Swaps in an antibody Fv against an Mrr domain protein

The Fv covers a set of strands and the loops beside them on its target, a restriction endonuclease type IV Mrr domain-containing protein, and reaches helical residues at the edges. This surface mixes nonpolar side chains with acidic and basic ones. Every structure and effect described here comes from a computer prediction of the complex, not from measurement.

Target sequence: MASKSKAKGNRFEKECVDIAEQHGFAAKRAWGSDGRSLGMSPEVDIIVDYLLNEDTSRTMKVQCKVRKSIASYLLPPDDCDITLIKQDRGEIYATIRYKDLLELIQLTFQLNK

Starting Fv: VH: QVQLQQSGADLVRPGASVKLSCTASGFISITDKIHWVKQRPEQGLEWIGRILLSLLSPKYAPKFQDKATLTADTSSNTAYLQLSSLTSEDTAVYYCGRFGIKDSWGQGTTLTVSS VL: DIVMTQSQKLMSTSVGDRVSITCKASQIVDDYVAWYQQKPGQSPKPLIYLASYRFTGVPDRFTGSGSGTDFTLTINNVQSDDLADYFCLQEYGLPLTFGAGTKLELK

Predicted complex (target, then binder):
């Protein structure tokens, strides 16, 4: 009876953890093996530890969503590194390829160590 | 899951030095650190320091700056805690550990400093 | 150094009770607090990270809460297996520092 949509989300979360680990970060899902939340906010799907510098470890709390399609204006086109998005009178948000974000975090550590 | 195996109990005399070991099984990532912790019954847990394995870079609590030396051998995934100029105050259980989101502790090494 | 204070050194309880163990940081540590359980002769066992996230395999009767400076580990429906020492750790900055611990025992 488990939905295909839930199984797809679980596989995507594991994929995101695997990618972070491949880039040298410690990462895990914020959900137990039985599908229960391990803690507070249900919006946090994975957690990624990184180094800001040699002295300072910090944690990135990540929501993971997978959809059949995403509006193209939300995604960076091939020639762009980032797309900036704003609702009128709202905050500015950025979309970036996940691997590019992880590489920027790695570079930040290299520069600050 | 990374498992941490520590060296066996040790009995040493005051004034000597000792080198305790902690071997990690599993993987080494750029973020891997090995932490060391001292525990005495009435003193609780004291963080000695940690070594960042990717850079072999140690950091120490100020209290242990002149007592402890942290090193590692990445070829054997082994971290070392060297304690110098031993006194009875160094009698304790010493743990190695990973902290953060993939937390694990070694089984502990009992060090006894006695004449 | 960041001081982690556990004001209760000893707490007496009964099986089935709800117990709250507190930890106060001397400065803001956001949510970079972990909780550990330790039984005599054993290594510390991790319970909670980031103030409120359970490690895999930790029963859901253990909950962590708080942010900033004030943190709580709550044990609902205490079991006899839960009788142990409990301590917090701040991971916000070096040197890492532990609370002095709270011993949980049966009445």
């Amino acid at each position: 009876m488990a939905s295909k949509s839930k199984a797809k989300g679980n596989r995507f979360e594991k994929e995101c953890v695997d990618i972070a680990e491949q880039h040298g970060f410690a990462a895990k899902r914020a959900w137990g093996s039985d599908g229960r939340s391990l803690g507070m906010s249900p919006e946090v799907d994975i957690i990624v530890d990184y180094l800001l510098n040699e002295d300072t470890s910090r944690t990135m709390k990540v929501q993971c969503k997978v959809r059949k399609s995403i509006a193209s204006y939300l995604l960076p086109p091939d020639d762009c590194d980032i797309t900036l998005i704003k609702q009128d009178r709202g905050e500015i948000y950025a979309t970036i390829r996940y691997k590019d974000l992880l590489e920027l975090i790695q570079l930040t550590f290299q520069l600050n160590k | 899951q990374v498992q941490l195996q520590q060296s066996g109990a040790d009995l040493v005399r005051p004034g000597a030095s000792v080198k305790l070991s902690c071997t990690a099984s599993g993987f080494i990532s750029i973020t891997d650190k090995i932490h060391w912790v001292k525990q005495r019954p009435e003193q609780g847990l004291e963080w000695i320091g940690r070594i960042l394995l990717s850079l072999l870079s140690p950091k120490y609590a100020p209290k242990f700056q002149d007592k402890a030396t942290l090193t590692a051998d990445t070829s054997s995934n082994t971290a070392y805690l060297q304690l110098s100029s031993l006194t009875s105050e160094d009698t304790a259980v010493y743990y190695c550990g990973r902290f953060g989101i993939k937390d694990s502790w070694g089984q502990g090494t009992t060090l006894t400093v006695s004449s | 150094d960041i001081v982690m204070t556990q004001s209760q050194k000893l707490m007496s309880t009964s099986v089935g009770d709800r117990v709250s163990i507190t930890c106060k940081a001397s400065q803001i540590v956001d949510d970079y607090v972990a909780w550990y359980q330790q039984k005599p002769g054993q290594s510390p066992k991790p319970l909670i990270y980031l103030a409120s996230y359970r490690f895999t395999g930790v029963p859901d009767r253990f909950t962590g809460s708080g942010s900033g400076t004030d943190f709580t580990l709550t044990i609902n429906n205490v079991q006899s297996d839960d009788l142990a020492d409990y301590f917090c750790l701040q991971e916000y900055g070096l040197p890492l520092t532990f609370g002095a611990g709270t011993k949980l025992e049966l009445k």

Binder residues are marked HC (heavy chain) or LC (light chain), and unmarked residues belong to the target. Numbering is sequential along each chain and follows no antibody scheme. Each round starts from the best design so far, the incumbent, and is judged against it.

Round 1 swaps Y to I at LC position 53 in CDR-L2, where the tyrosine rests against A30, V44 and I47. Predicted binding is weaker, so the swap is dropped. The isoleucine lies on M40 instead, and K28 loses its contacts with HC I101 and LC Y49. A short, branched side chain probably cannot reach across to I47.

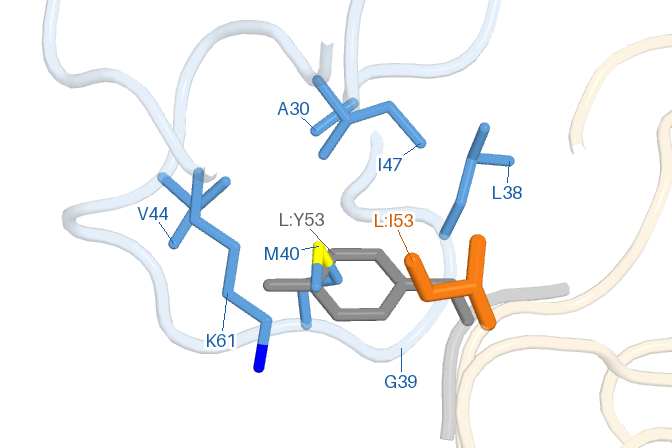
Y to I at LC position 53, with the old side chain gray, the new one orange and target residues, including A30, M40, V44 and I47, blue. In every panel, a dashed line is a polar contact in that particular model; a bond that most other predictions lack is treated as absent in the text.

Round 2 swaps I to D at HC position 30, a CDR-H1 residue lying against G24. The modelled interface improves, and this design becomes the incumbent. The aspartate stays against G24 and adds a backbone-to-backbone hydrogen bond with it, while HC S29 loses its own bond there. The loop may sit more favorably, though the contacts show no role for the new charge.

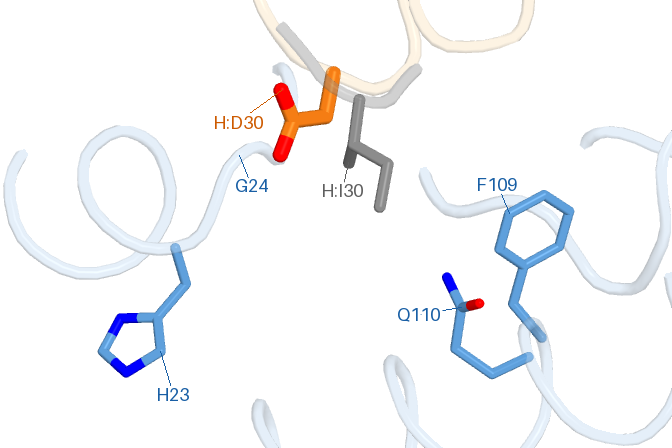
I to D at HC position 30, with target H23, G24, F109 and Q110.

Round 3 swaps L to T at HC position 52 in CDR-H2, where the leucine meets L51. The modelled interface deteriorates sharply, and the leucine stays. Threonine finds no lasting partner, and contacts at G24, E54 and K28 fall away, although HC K59 settles against D55. The smaller, more polar residue likely leaves a hydrophobic patch uncovered.

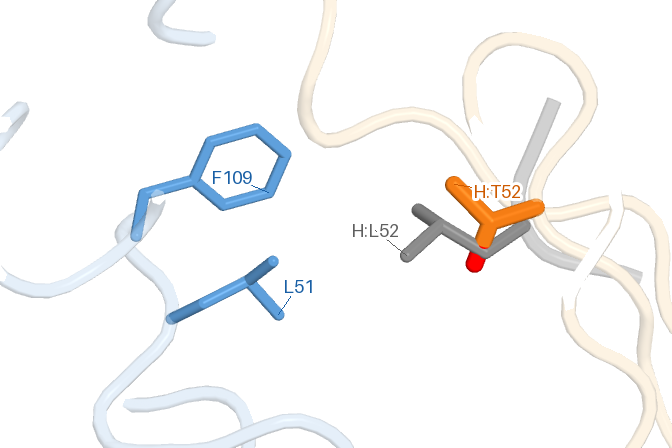
L to T at HC position 52, with target L51 and F109.

Round 4 makes three LC swaps: Y to T at position 49, Y to M at position 53 and E to Q at position 91. In the incumbent, framework residue LC Y49 leans on K28 and I47, LC Y53 lies on G39 and I47, and LC E91 grazes R58. The set is expected to enhance affinity and is carried forward. LC M53 spans K28, M40 and I47, LC T49 makes no stable contact, and LC Q91 still grazes R58. The backbone hydrogen bond of HC I101 moves from K28 to D49. Flexible methionine may take over surface the tyrosines shared, but no single swap can be credited.

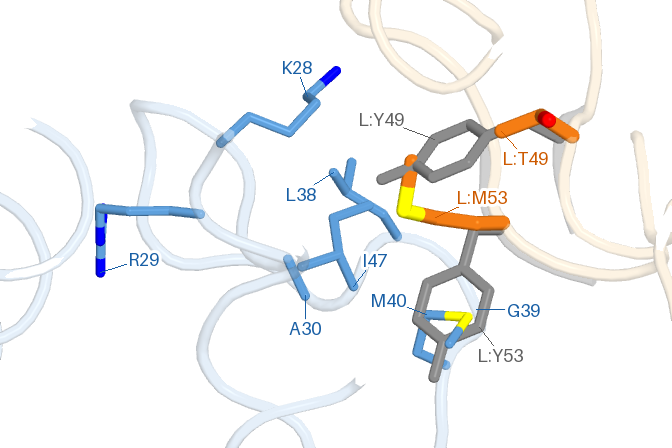
Y to M at LC position 53 and Y to T at LC position 49, with target K28, M40 and I47.

Round 5 combines L to K at HC position 52 with two CDR-L2 swaps, S to M at LC position 52 and T to V at LC position 56. The leucine covers L51, the serine skims L38, G39 and M40, and the threonine just reaches K28. Predicted binding is weaker, and the incumbent stands. LC M52 settles on G39 and M40 and LC V56 brushes L38, but HC K52 hardly meets L51 or F109. Given round 3, losing the leucine is the likeliest cost.

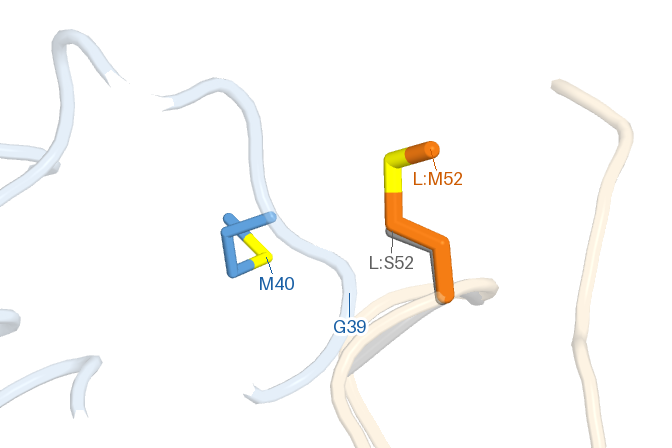
S to M at LC position 52, with target G39 and M40.

Round 6 makes three HC swaps: D to E at position 30 and, in CDR-H3, G to S at position 100 and I to V at position 101. The aspartate contacts G24, the glycine grazes D49, and the isoleucine nestles among A26, A27, K28, I47 and D49. Predicted binding is essentially unchanged, so none is kept. HC E30 preserves the G24 contacts and HC S100 hydrogen-bonds to D49, while HC V101 gives up A26 and a backbone bond to D49. Small gains and losses may cancel.

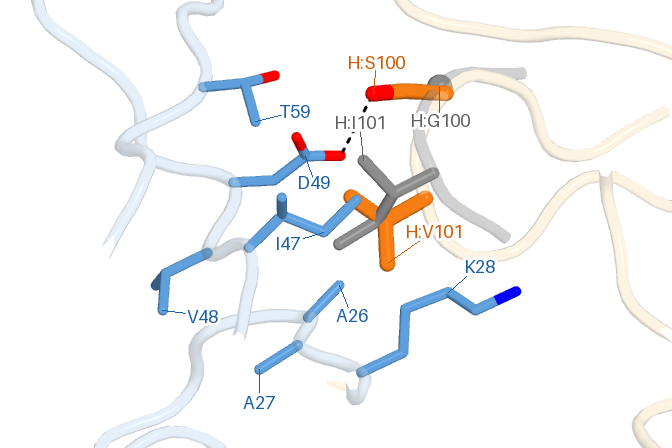
I to V at HC position 101 and G to S at HC position 100, with target A26, K28, I47 and D49.

Round 7 swaps S to Y at HC position 57 in CDR-H2, I to V at HC position 101 and F to L at LC position 55 in CDR-L2. The serine hydrogen-bonds to E54, the isoleucine sits between A26 and D49, and the phenylalanine brushes K28. The combination is expected to reduce affinity greatly and is discarded. HC Y57 still bonds to E54 and LC L55 still brushes K28, but HC V101 leaves K28, and contacts from HC T31, HC L55 and HC K102 disappear. Because the valine is tolerated in round 6, the other swaps are more suspect, perhaps through tyrosine crowding E54.

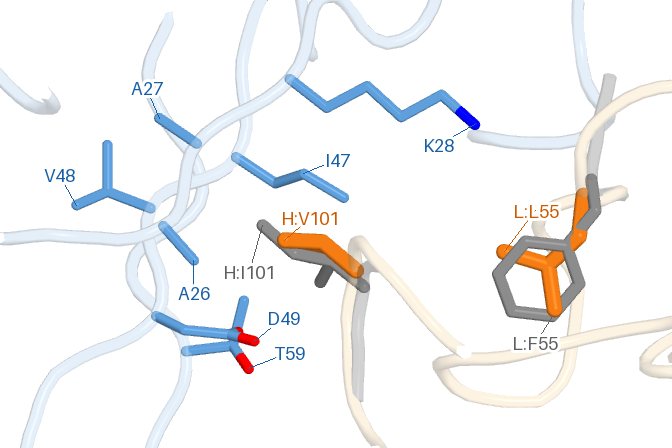
I to V at HC position 101 and F to L at LC position 55, with target A26, K28, I47 and D49.

Round 8 swaps K to S at HC position 102, S to G at LC position 52 and Y to F at LC position 92. The CDR-H3 lysine forms a salt bridge with E21 and bonds to the A27 backbone, the serine skims L38 through M40, and the CDR-L3 tyrosine holds R58. The modelled interface is about as good as before, and the incumbent remains. HC S102 loses touch with the target, LC G52 skims the same loop, and LC F92 retains the packing and backbone bond at R58. Neither the E21 salt bridge nor the tyrosine hydroxyl appears essential.

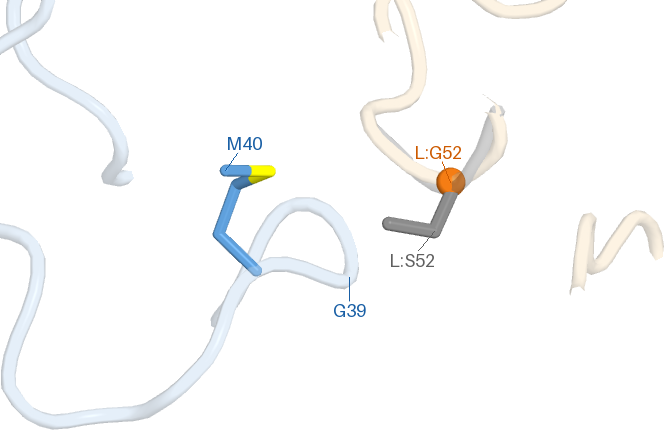
S to G at LC position 52, with target G39 and M40.

Round 9 swaps S to V at HC position 29, G to K at HC position 100 and Y to L at LC position 32. The serine lightly touches G24 through A26, and the glycine grazes D49. The tyrosine, in CDR-L1, lies against R58 and hydrogen-bonds to the T59 backbone. Predicted binding is weaker, and all three are dropped. HC V29 gains packing on E21 and G24 through A26, and HC K100 reaches D49 and bonds to S57 as HC K33 lets go of it. LC L32 only skims S57 and T59, so losing the tyrosine may outweigh the gains.

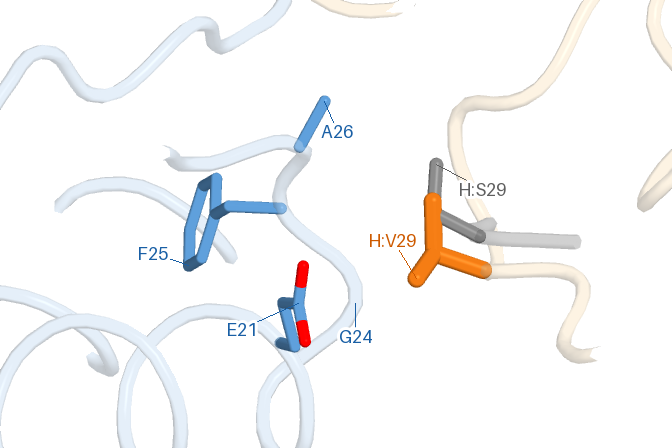
S to V at HC position 29, with target E21, G24, F25 and A26.

Round 10 swaps L to E at HC position 55, G to S at HC position 100 and S to I at LC position 52. The CDR-H2 leucine rests on E54 and F109, while the glycine only grazes D49 and the serine L38 through M40. The modelled interface improves, giving a new incumbent. HC E55 keeps F109 and forms a salt bridge with K113, despite the like charge of nearby E54. HC S100 bonds to D49 as HC I101 loses its backbone bond there, and LC I52 presses on M40. Each swap adds a chemically suitable contact, so any of them may contribute.

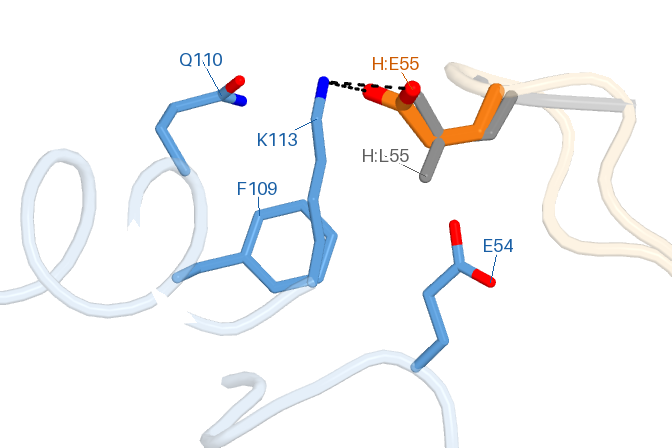
L to E at HC position 55, with target E54, F109, Q110 and K113.

Round 11 swaps Y to K at LC position 32, where the tyrosine covers R58 and T59 and bonds to the T59 backbone. This is expected to reduce affinity, and the tyrosine stays. Lysine hydrogen-bonds to T59 but supplies none of the packing. The bonds from HC K33 to S57 and HC S100 to D49 vanish, although new polar contacts form at E54 and D55. A hydrogen bond alone apparently cannot replace a flat ring against arginine.

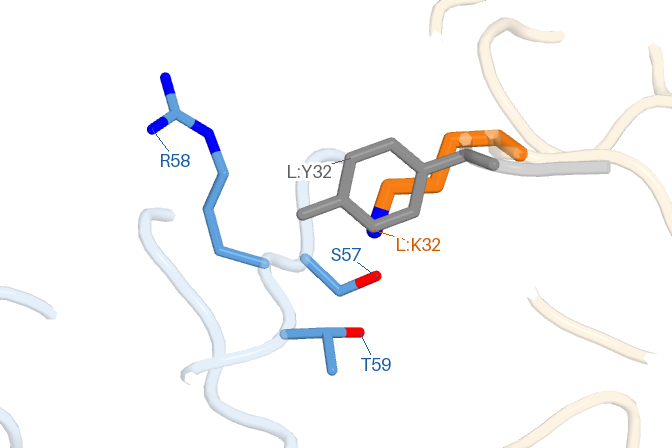
Y to K at LC position 32, with target S57, R58 and T59.

Round 12 swaps S to R at HC position 57, Y to I at LC position 32 and F to I at LC position 55. The serine bonds to E54, the tyrosine covers R58 and T59, and the phenylalanine brushes K28. Predicted binding is much weaker, leaving the incumbent in place. HC R57 forms a salt bridge with E54 but brings positive charge close to K113. LC I32 scarcely reaches R58, and LC I55 loses contact. Repulsion and lost aromatic packing plausibly add up.

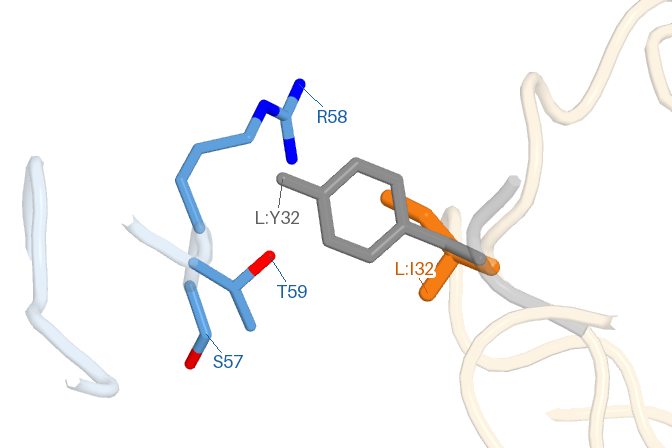
Y to I at LC position 32, with target S57, R58 and T59.

Round 13 swaps Y to R at LC position 32, replacing the ring on R58 and T59. The modelled interface deteriorates, and the swap is set aside. Arginine behaves like the lysine of round 11, bonding to T59 without packing and causing the same shifts elsewhere. A positive side chain may also be a poor neighbor for R58.

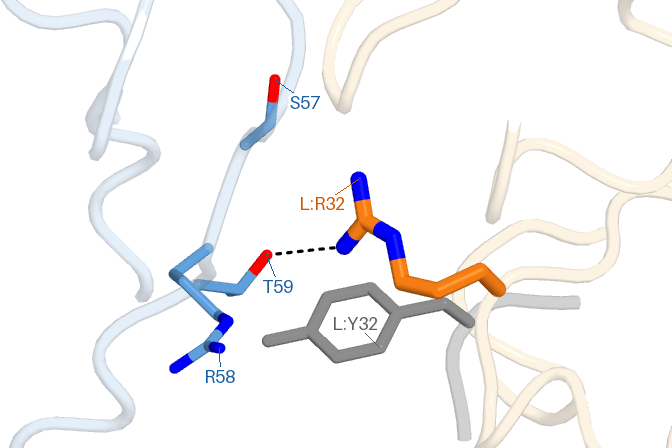
Y to R at LC position 32, with target S57, R58 and T59.

Round 14 swaps E to L at HC position 55, Y to E at LC position 32 and M to F at LC position 53. The glutamate engages F109 and K113, the tyrosine R58 and T59, and the methionine K28, A30, L38, M40 and I47. Together they are expected to reduce affinity sharply, and none is kept. LC F53 matches the methionine's contacts, but HC L55 rests only on E54, LC E32 has no stable partner, and LC Y92 releases R58. The damage probably centers on R58 and K113.

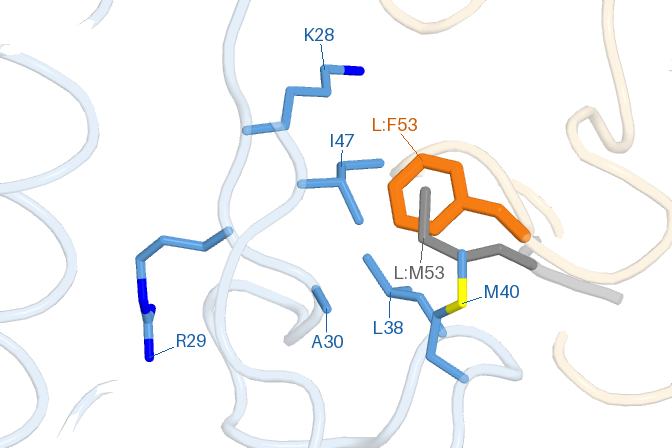
M to F at LC position 53, with target K28, A30, L38, M40 and I47.

Round 15 swaps R to P at HC position 50, S to P at HC position 57 and R to N at LC position 54. Both CDR-H2 residues hydrogen-bond to E54, while the CDR-L2 arginine bonds to the S37 and L38 backbones and lies along L38. The modelled interface deteriorates severely, so the incumbent holds. Neither proline keeps a contact, and LC N54 retains only the backbone bond to L38. Proline cannot donate hydrogen bonds and may also distort the loop.

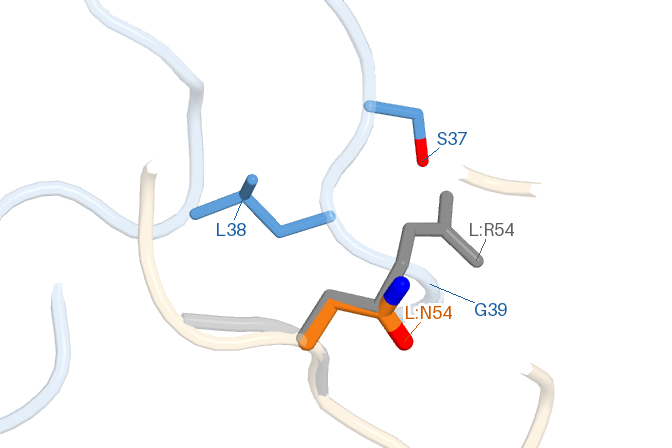
R to N at LC position 54, with target S37, L38 and G39.

Round 16 swaps S to G at HC position 57, Y to E at LC position 32 and L to V at LC position 50. The serine bonds to E54, the tyrosine covers R58 and T59, and the CDR-L2 leucine touches I47 and T59. Predicted binding is far weaker, and the set is discarded. HC G57 releases E54, LC E32 keeps only the T59 backbone bond, and LC V50 trades I47 for M40. The K113 salt bridge also breaks, so several losses likely compound.

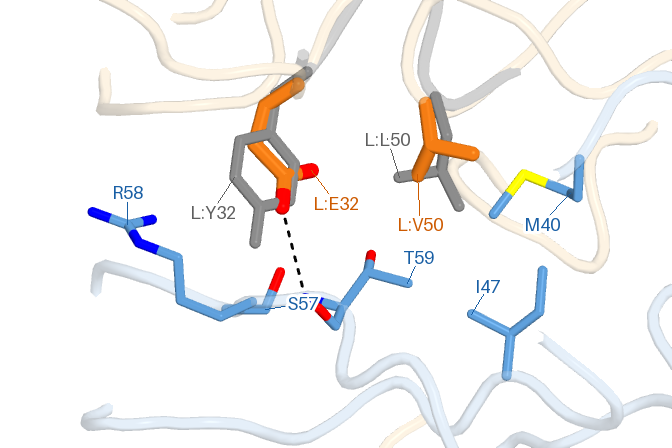
Y to E at LC position 32 and L to V at LC position 50, with target M40, I47, R58 and T59.

Round 17 swaps K to I at HC position 59, a CDR-H2 lysine paired with D55. The swap is expected to reduce affinity greatly and is not kept. Isoleucine cannot form that salt bridge, which is a plausible cause, but the variant's placement on the target is too uncertain for its contacts to be read.

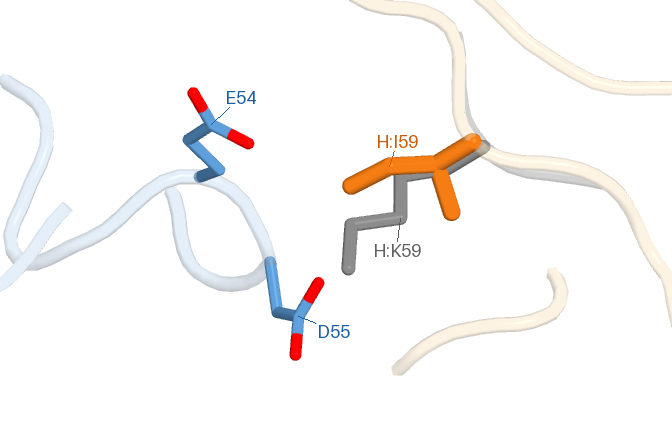
K to I at HC position 59, laid onto the incumbent's pose, with target E54 and D55.

The best design is the incumbent from round 10, whose predicted binding is far stronger than the starting Fv's and whose interface is modelled with confidence. Its HC carries I to D at position 30, L to E at position 55 and G to S at position 100. Its LC carries Y to T at position 49, S to I at position 52, Y to M at position 53 and E to Q at position 91.

Final Fv: VH: QVQLQQSGADLVRPGASVKLSCTASGFISDTDKIHWVKQRPEQGLEWIGRILLSELSPKYAPKFQDKATLTADTSSNTAYLQLSSLTSEDTAVYYCGRFSIKDSWGQGTTLTVSS VL: DIVMTQSQKLMSTSVGDRVSITCKASQIVDDYVAWYQQKPGQSPKPLITLAIMRFTGVPDRFTGSGSGTDFTLTINNVQSDDLADYFCLQQYGLPLTFGAGTKLELK

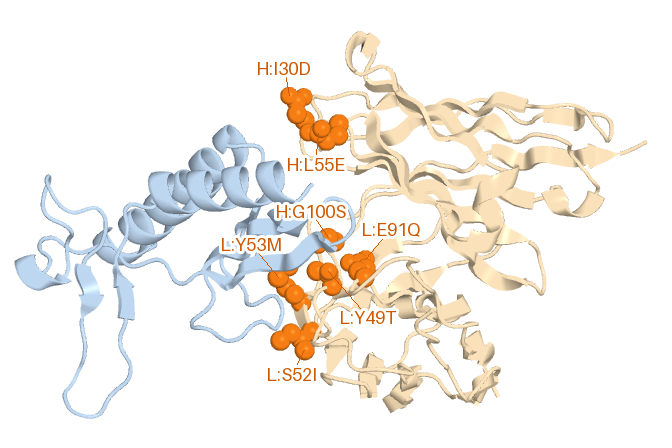
The whole final complex, with the target pale blue, the binder pale orange and side chains that differ from the start as orange spheres.

On the evidence of single swaps, the predictions favor a hydrophobic leucine at HC 52 against L51, a positive lysine at HC 59 opposite D55, and aspartate over isoleucine at HC 30. They also favor tyrosine at LC 32, which both covers R58 and bonds to T59. Grouped swaps suggest, less firmly, small hydrogen-bonding residues at HC 57 and HC 100 for E54 and D49, an acid at HC 55 for K113, and nonpolar residues at LC 52 and LC 53 over M40, the latter long enough to reach I47. HC R50, HC I101, LC L50 and LC R54 also make up the modelled interface, though none is tested alone, while HC 102 seems tolerant of change.

The predictions disfavor polar or charged replacements at HC 52, charged or aliphatic ones at LC 32, and isoleucine at LC 53 or HC 59. Every combination that replaces HC S57, whether with a bulky residue, glycine or proline, also has much weaker predicted binding.